The surface this binder covered was a set of strands and adjoining loops on a TIGR02450 family Trp-rich protein from Pseudomonadota, mixing hydrophobic side chains with charged ones. The binder was a 74-residue minibinder with two helices joined by a loop.

Target sequence: MPTHRLNPNKLLMSKWTSTSPQQKEKHFLVTQLIRNEADMVVDCIIEAVINRNQYQLPWQNLTSATDWQQGWK

Starting binder: GQEESEEEFIKRLKKEQREYLEELYEKMKKYLLLNDDDDDDNFMSKKEFDEFAEDEVEEYVEFQLEKLKKKKKS

The predicted pose of the binder on its target:
């Protein structure tokens, strides 16, 4: 399984492209990092550029290179 | 009437989406400068952004117009 090696502390404001876009939601920006009580990143909030819809997902989801490309491609 | 023409509506959608994208780009630039990080994957030149934004604005307009056509059919 191809994966991206990511530092979750550096995901803020990173650009992403979904490889299987739904509802024309292809390009995303990480707009927020969610941390637990130990100050560890758990989730991120991504924002679809086309409609500004926001989704909260575990940051590890972005490590899947079959689902995500880095950058706005 | 007081309703916008379709042409005026499209111009407003393009302006609103372009302004949103410009705000995102400014935030990305500020974040990159403040972190003094050399991560190439997050960099986007103004030329690259302008090309991206033109495409996104056109997609946005088409998406919004398709939604209106579906409402009229129902």
């Amino acid at each position: 399984m191809p994966t991206h090696r990511l530092n979750p502390n550096k995901l803020l404001m990173s650009k992403w492209t979904s490889t299987s876009p739904q509802q024309k939601e292809k390009h995303f920006l990480v707009t927020q990092l969610i941390r637990n009580e130990a100050d560890m990143v758990v989730d991120c909030i991504i924002e679809a550029v086309i409609n500004r819809n926001q989704y909260q997902l575990p940051w590890q989801n972005l490590t899947s290179a079959t689902d995500w490309q880095q950058g706005w491609k | 009437g007081q309703e916008e023409s379709e042409e005026e509506f499209i111009k407003r959608l393009k302006k609103e989406q372009r302004e949103y994208l410009e705000e995102l780009y400014e935030k990305m630039k500020k974040y990159l400068l403040l972190n003094d990080d050399d991560d190439d994957d997050n960099f986007m030149s103004k030329k690259e952004f302008d090309e991206f934004a033109e495409d996104e604005v056109e997609e946005y307009v088409e998406f919004q117009l398709e939604k209106l056509k579906k409402k009229k059919k129902s």

All structures and binding outcomes here were predicted, and none was measured. Each round made substitutions in the incumbent, the best binder up to that point.

Round one changed glutamate 59 to leucine and lysine 71 to alanine, and the calculation disfavored it. In the second helix, Glu59 had formed a salt bridge with target Lys24, whereas leucine only grazed target Ile50. Position 71 had no stable contact either way, so the lost charge pair was a plausible cost.

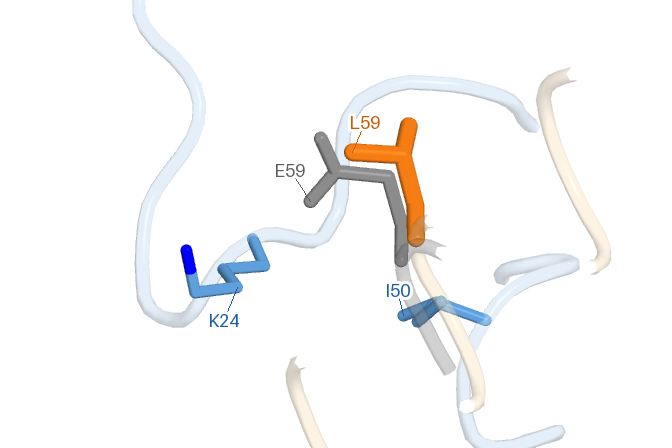
Glutamate 59 to leucine near target Lys24 and Ile50, with the old side chain gray, the new one orange and target residues blue. Dashes in these pictures mark polar contacts in a single prediction; some don't hold up in repeat predictions, and the text doesn't count them.

With tyrosine 31 to glutamine and glutamate 56 to phenylalanine in round two, the modelled interface improved. Gln31, in the first helix, lay against target Leu12 and Met13 as tyrosine had. Phe56, in the second, kept target Val49 and added Ile50, both hydrophobic partners. Binder Asn35 also reached target Lys10, although binder Gln17 and Tyr20 lost Val49. Both substitutions were carried forward, with neither's contribution isolated.

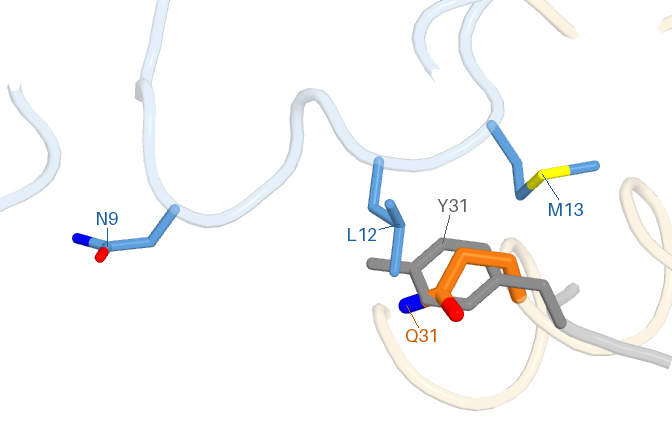
Tyrosine 31 to glutamine beside target Asn9, Leu12 and Met13.

Round three, leucine 24 to aspartate with phenylalanine 56 to arginine, was far inferior by the score. No reliable binding pose emerged. Binder Leu24 had rested on target Leu29, and Phe56 on target Val49 and Ile50, so placing charges at two greasy contacts at once was probably too much.

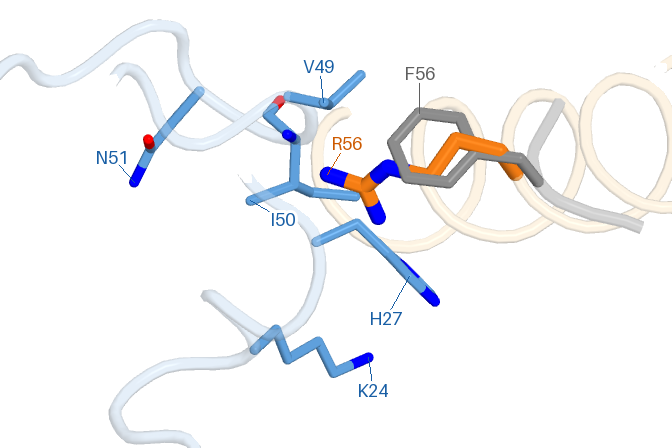
Phenylalanine 56 to arginine, overlaid on the earlier pose, with target Lys24, His27, Val49, Ile50 and Asn51.

The modelled interface deteriorated in round four, after leucine 21 to asparagine and aspartate 41 to glutamate. Asn21 gave up a marginal contact with target Val49, while Glu41 in the loop still met target Gln70. Binder Phe56 lost target Ile50, but other contacts appeared, leaving no clear explanation.

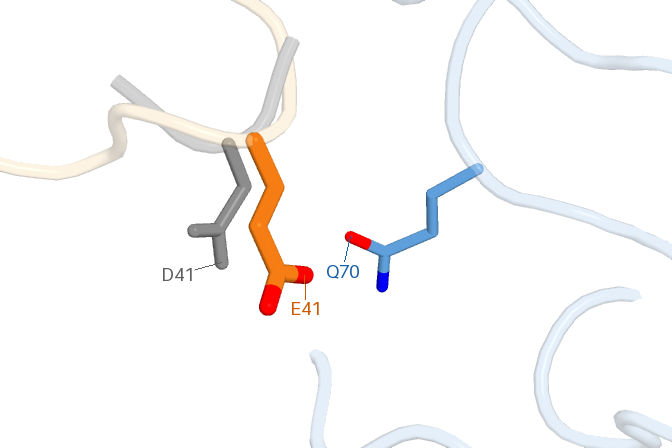
Aspartate 41 to glutamate beside target Gln70.

Round five tried tyrosine 20 to phenylalanine and leucine 21 to tyrosine, which the calculation strongly disfavored. Phe20 still leaned on target Arg52 but lacked the hydroxyl to hydrogen-bond with target Glu47. Tyr21 gained packing and a hydrogen bond to the backbone of target Val49, while binder Phe63 lost target Ile50. The new contacts apparently could not offset the losses.

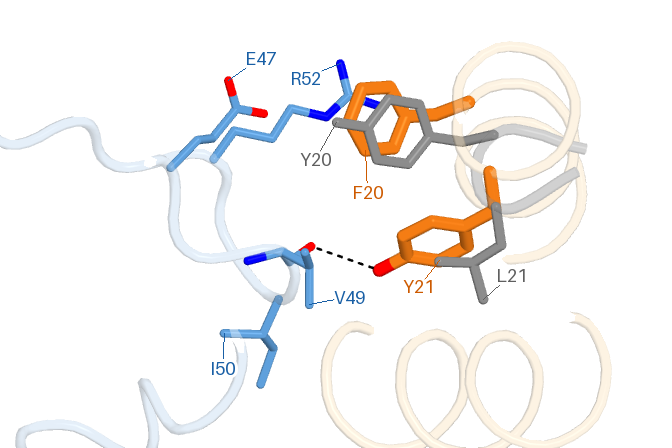
Tyrosine 20 to phenylalanine and leucine 21 to tyrosine, with target Glu47, Val49, Ile50 and Arg52.

Aspartate 41 to asparagine and methionine 44 to tryptophan made round six far inferior by the score. Asn41 hydrogen-bonded to target Gln70, and Trp44 kept methionine's partners, target Lys15 and Trp72. Binder Asp37 lost its salt bridge to target Lys10. The bulky indole may have strained the loop, but the contacts hardly explained so large a drop.

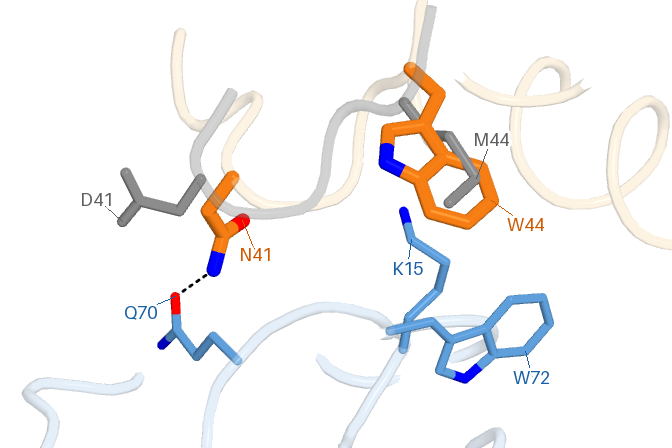
Methionine 44 to tryptophan and aspartate 41 to asparagine, with target Lys15, Gln70 and Trp72.

In round seven, methionine 28 to glutamine and phenylalanine 56 to isoleucine caused the modelled interface to deteriorate sharply. From the first helix, Met28 had spanned target Met13, Lys15, Leu29 and Trp72. Glutamine added a hydrogen bond to Lys15 but lost Leu29 and Trp72, suggesting that an amide suited this hydrophobic patch poorly. The smaller Ile56 only brushed target His27 and Val49, and may have shared the blame.

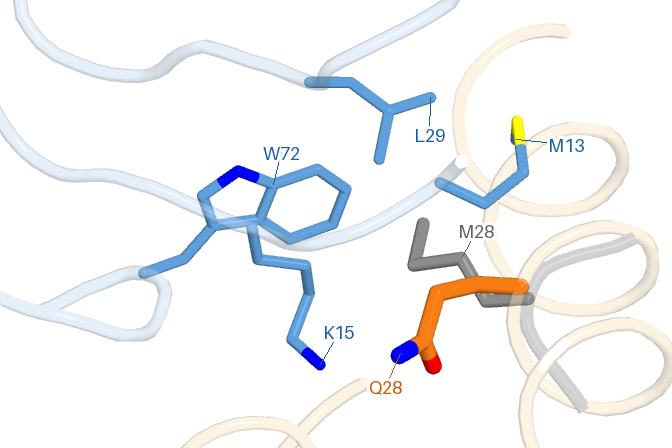
Methionine 28 to glutamine among target Met13, Lys15, Leu29 and Trp72.

Round eight combined tyrosine 20 to glutamate with phenylalanine 63 to tryptophan and was heavily disfavored. Glu20 formed a salt bridge with target Arg52, but lost the ring packing and the hydrogen bond to target Glu47, whose charge could also repel it. In the second helix, Trp63 retained target Lys24, Ile50 and Asn51. That made position 20 the likelier cause, though crowding by tryptophan remained possible.

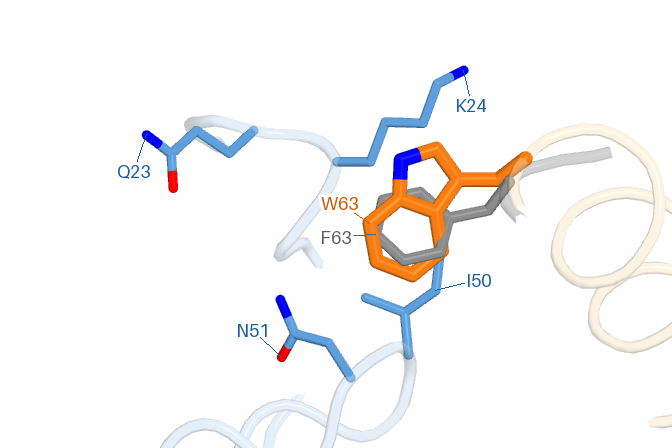
Phenylalanine 63 to tryptophan near target Gln23, Lys24, Ile50 and Asn51.

Glutamate 59 to glutamine and tyrosine 60 to phenylalanine left the score essentially level in round nine, and the incumbent stayed. By then Glu59 only skimmed target Lys24 and Ile50, so removing its charge probably cost little. Phe60 sat more loosely against Ile50 than tyrosine had, without an evident penalty.

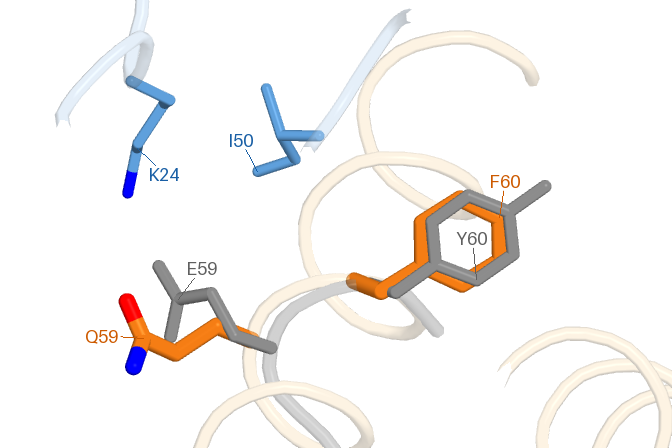
Glutamate 59 to glutamine and tyrosine 60 to phenylalanine, with target Lys24 and Ile50.

For round ten, methionine 44 to tyrosine and phenylalanine 52 to tyrosine gave an inferior result by the score. Both tyrosines hydrogen-bonded to the backbone of target Trp72, but Tyr44 stopped packing against that residue and Tyr52 left target His27. Binder Asn42 also lost target Ser14 and a hydrogen bond to the Lys15 backbone. Polar bonds seemed a poor exchange for the original fit.

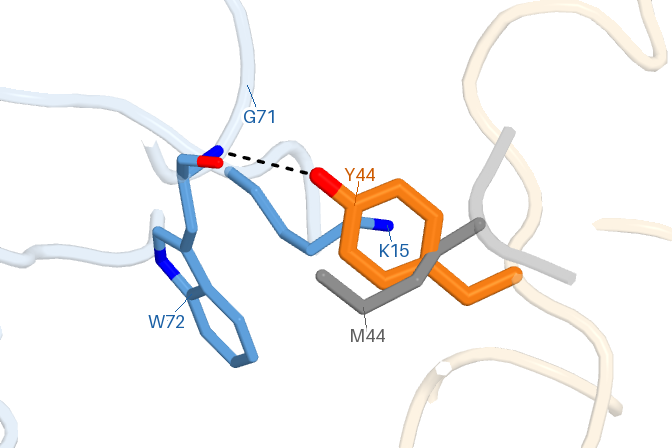
Methionine 44 to tyrosine beside target Lys15, Gly71 and Trp72.

The calculation strongly disfavored round eleven's phenylalanine 52 to aspartate and phenylalanine 56 to leucine. In the second helix, Phe52 had lain against the rings of target His27 and Trp72, whereas the short, charged aspartate scarcely reached Trp72. The pose shifted, Leu56 moved onto those rings from target Val49 and Ile50, and binder Met28 lost Trp72. Removing the aromatic at 52 may have unseated the binder.

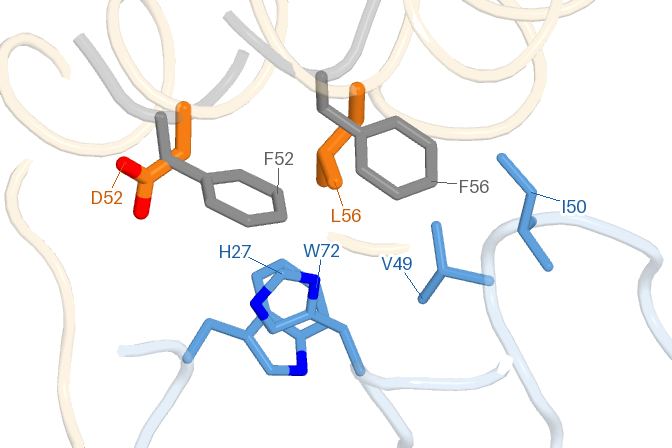
Phenylalanine 56 to leucine and phenylalanine 52 to aspartate, with target His27, Val49, Ile50 and Trp72.

Round twelve, phenylalanine 56 to glutamate with glutamine 64 to glutamate, made no appreciable difference to the score and was not kept. The restored Glu56 touched target Val49 but not Ile50, and binder Gln17 and Tyr20 regained Val49. Position 64 stayed off the target. Thus 56 did not seem to require a ring, which cautioned against crediting round two to phenylalanine alone.

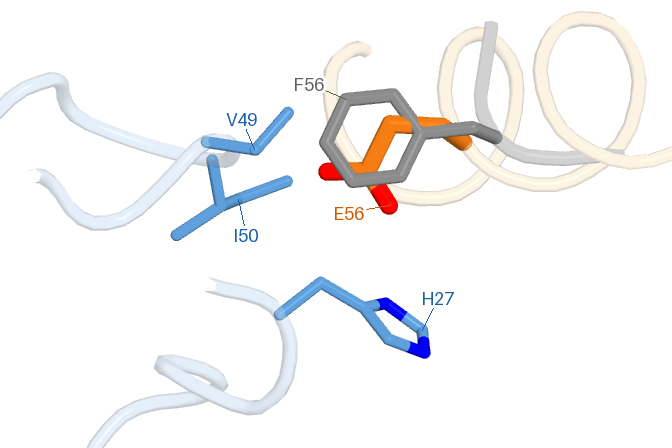
Phenylalanine 56 to glutamate near target His27, Val49 and Ile50.

Aspartate 37 to asparagine and aspartate 38 to histidine were favored by the calculation in round thirteen, and both entered the incumbent. Asn37 traded a salt bridge with target Lys10 for a glancing contact, and position 38 had no lasting partner before or after. These contacts did not explain the gain. Reduced repulsion within the aspartate-rich loop was one possibility.

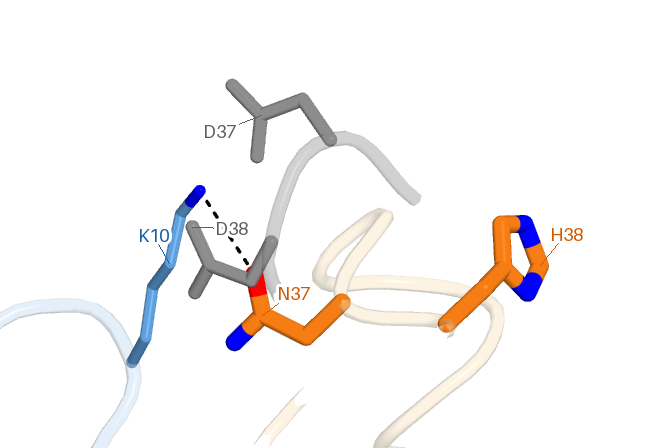
Aspartate 37 to asparagine and aspartate 38 to histidine near target Lys10, with the old binder overlaid on the new pose.

Round fourteen brought lysine 27 to arginine and phenylalanine 63 to methionine, and the modelled interface deteriorated. Arg27 sat more firmly against target Met13, but Met63 held only target Asn51, losing Lys24 and Ile50. Binder Met28 also lost target Trp72, and binder Asn42 lost hydrogen bonds to target Lys15, so the damage extended beyond the substituted sites.

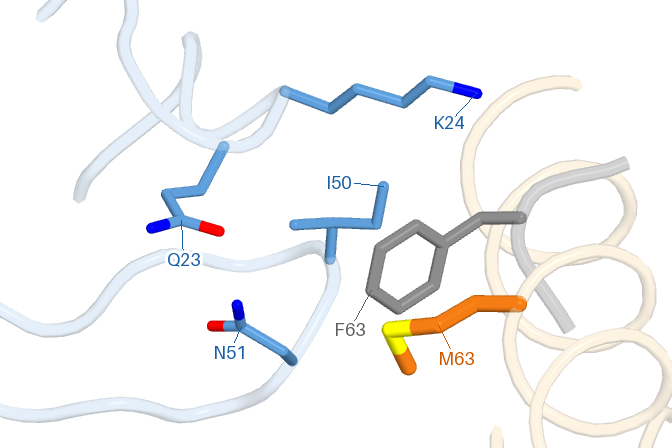
Phenylalanine 63 to methionine with target Gln23, Lys24, Ile50 and Asn51.

Serine 45 to asparagine, paired with phenylalanine 63 to methionine, was inferior by the score in round fifteen. Loop position 45 stayed clear of the target. Met63 kept target Ile50 and Asn51 but lost Lys24, and binder Asn35 lost its packing and hydrogen bonds with target Lys10. The flexible methionine seemed to cover its patch less fully than a flat ring.

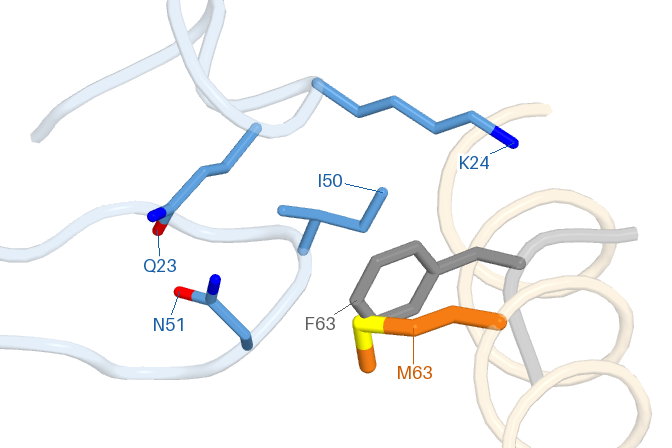
Phenylalanine 63 to methionine beside target Gln23, Lys24, Ile50 and Asn51.

In round sixteen, asparagine 42 to glycine with phenylalanine 63 to methionine was strongly disfavored. Asn42 had nestled against target Ser14 and Lys15, hydrogen-bonding to Lys15 through both backbone and side chain. Glycine kept only the bond from its own backbone, and Met63 lost target Asn51. The drop exceeded those of the other Met63 variants, suggesting that the asparagine anchored the loop.

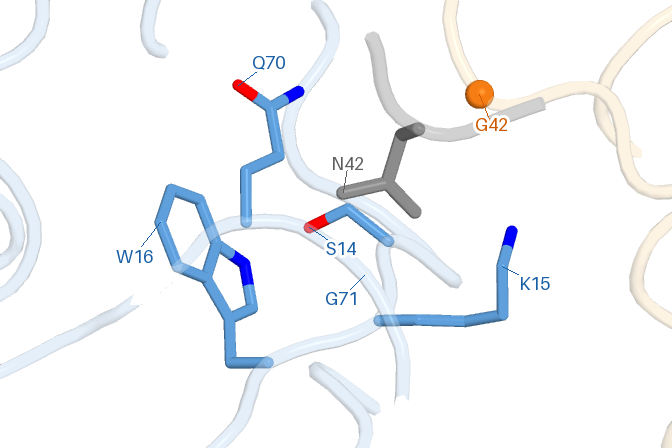
Asparagine 42 to glycine near target Ser14, Lys15, Trp16, Gln70 and Gly71.

The best design overall was that of round thirteen, which had a confidently predicted interface and was superior to the start by the score. It carried tyrosine 31 to glutamine, aspartate 37 to asparagine, aspartate 38 to histidine and glutamate 56 to phenylalanine.

Final binder: GQEESEEEFIKRLKKEQREYLEELYEKMKKQLLLNDNHDDDNFMSKKEFDEFAEDFVEEYVEFQLEKLKKKKKS

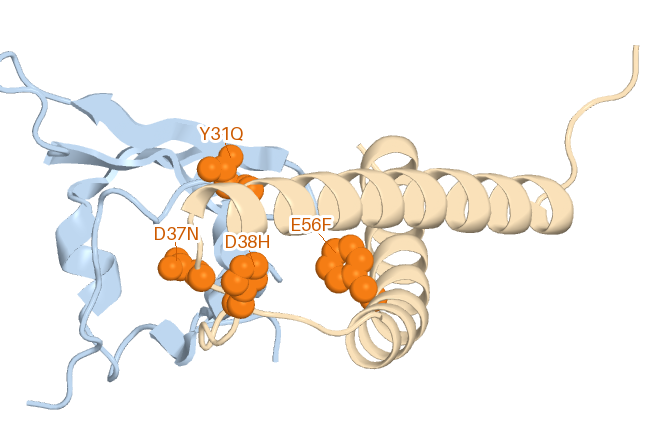
The final complex, with the target pale blue, the binder pale orange and side chains differing from the start as orange spheres.

Although paired substitutions left individual effects uncertain, the predictions favored a hydrophobic center, with binder Leu24, Met28, Met44 and Phe52 covering target Leu29, Trp72 and their neighbors. Around it, they favored binder Tyr20 bridging target Glu47 and Arg52, binder Asn42 hydrogen-bonding to target Lys15, and binder Phe63 spanning target Lys24, Ile50 and Asn51. Binder Gln31 and Asn35 completed the edge along target Lys10, Leu12 and Met13.

The calculation tolerated phenylalanine or glutamate at binder position 56, conservative changes at 59 and 60, and a less acidic loop at 37 and 38. It disfavored designs with charged or polar residues in the center, bulky aromatics at 44, or replacements for the binder's Tyr20, Asn42 or Phe63, even when they gained a hydrogen bond or salt bridge.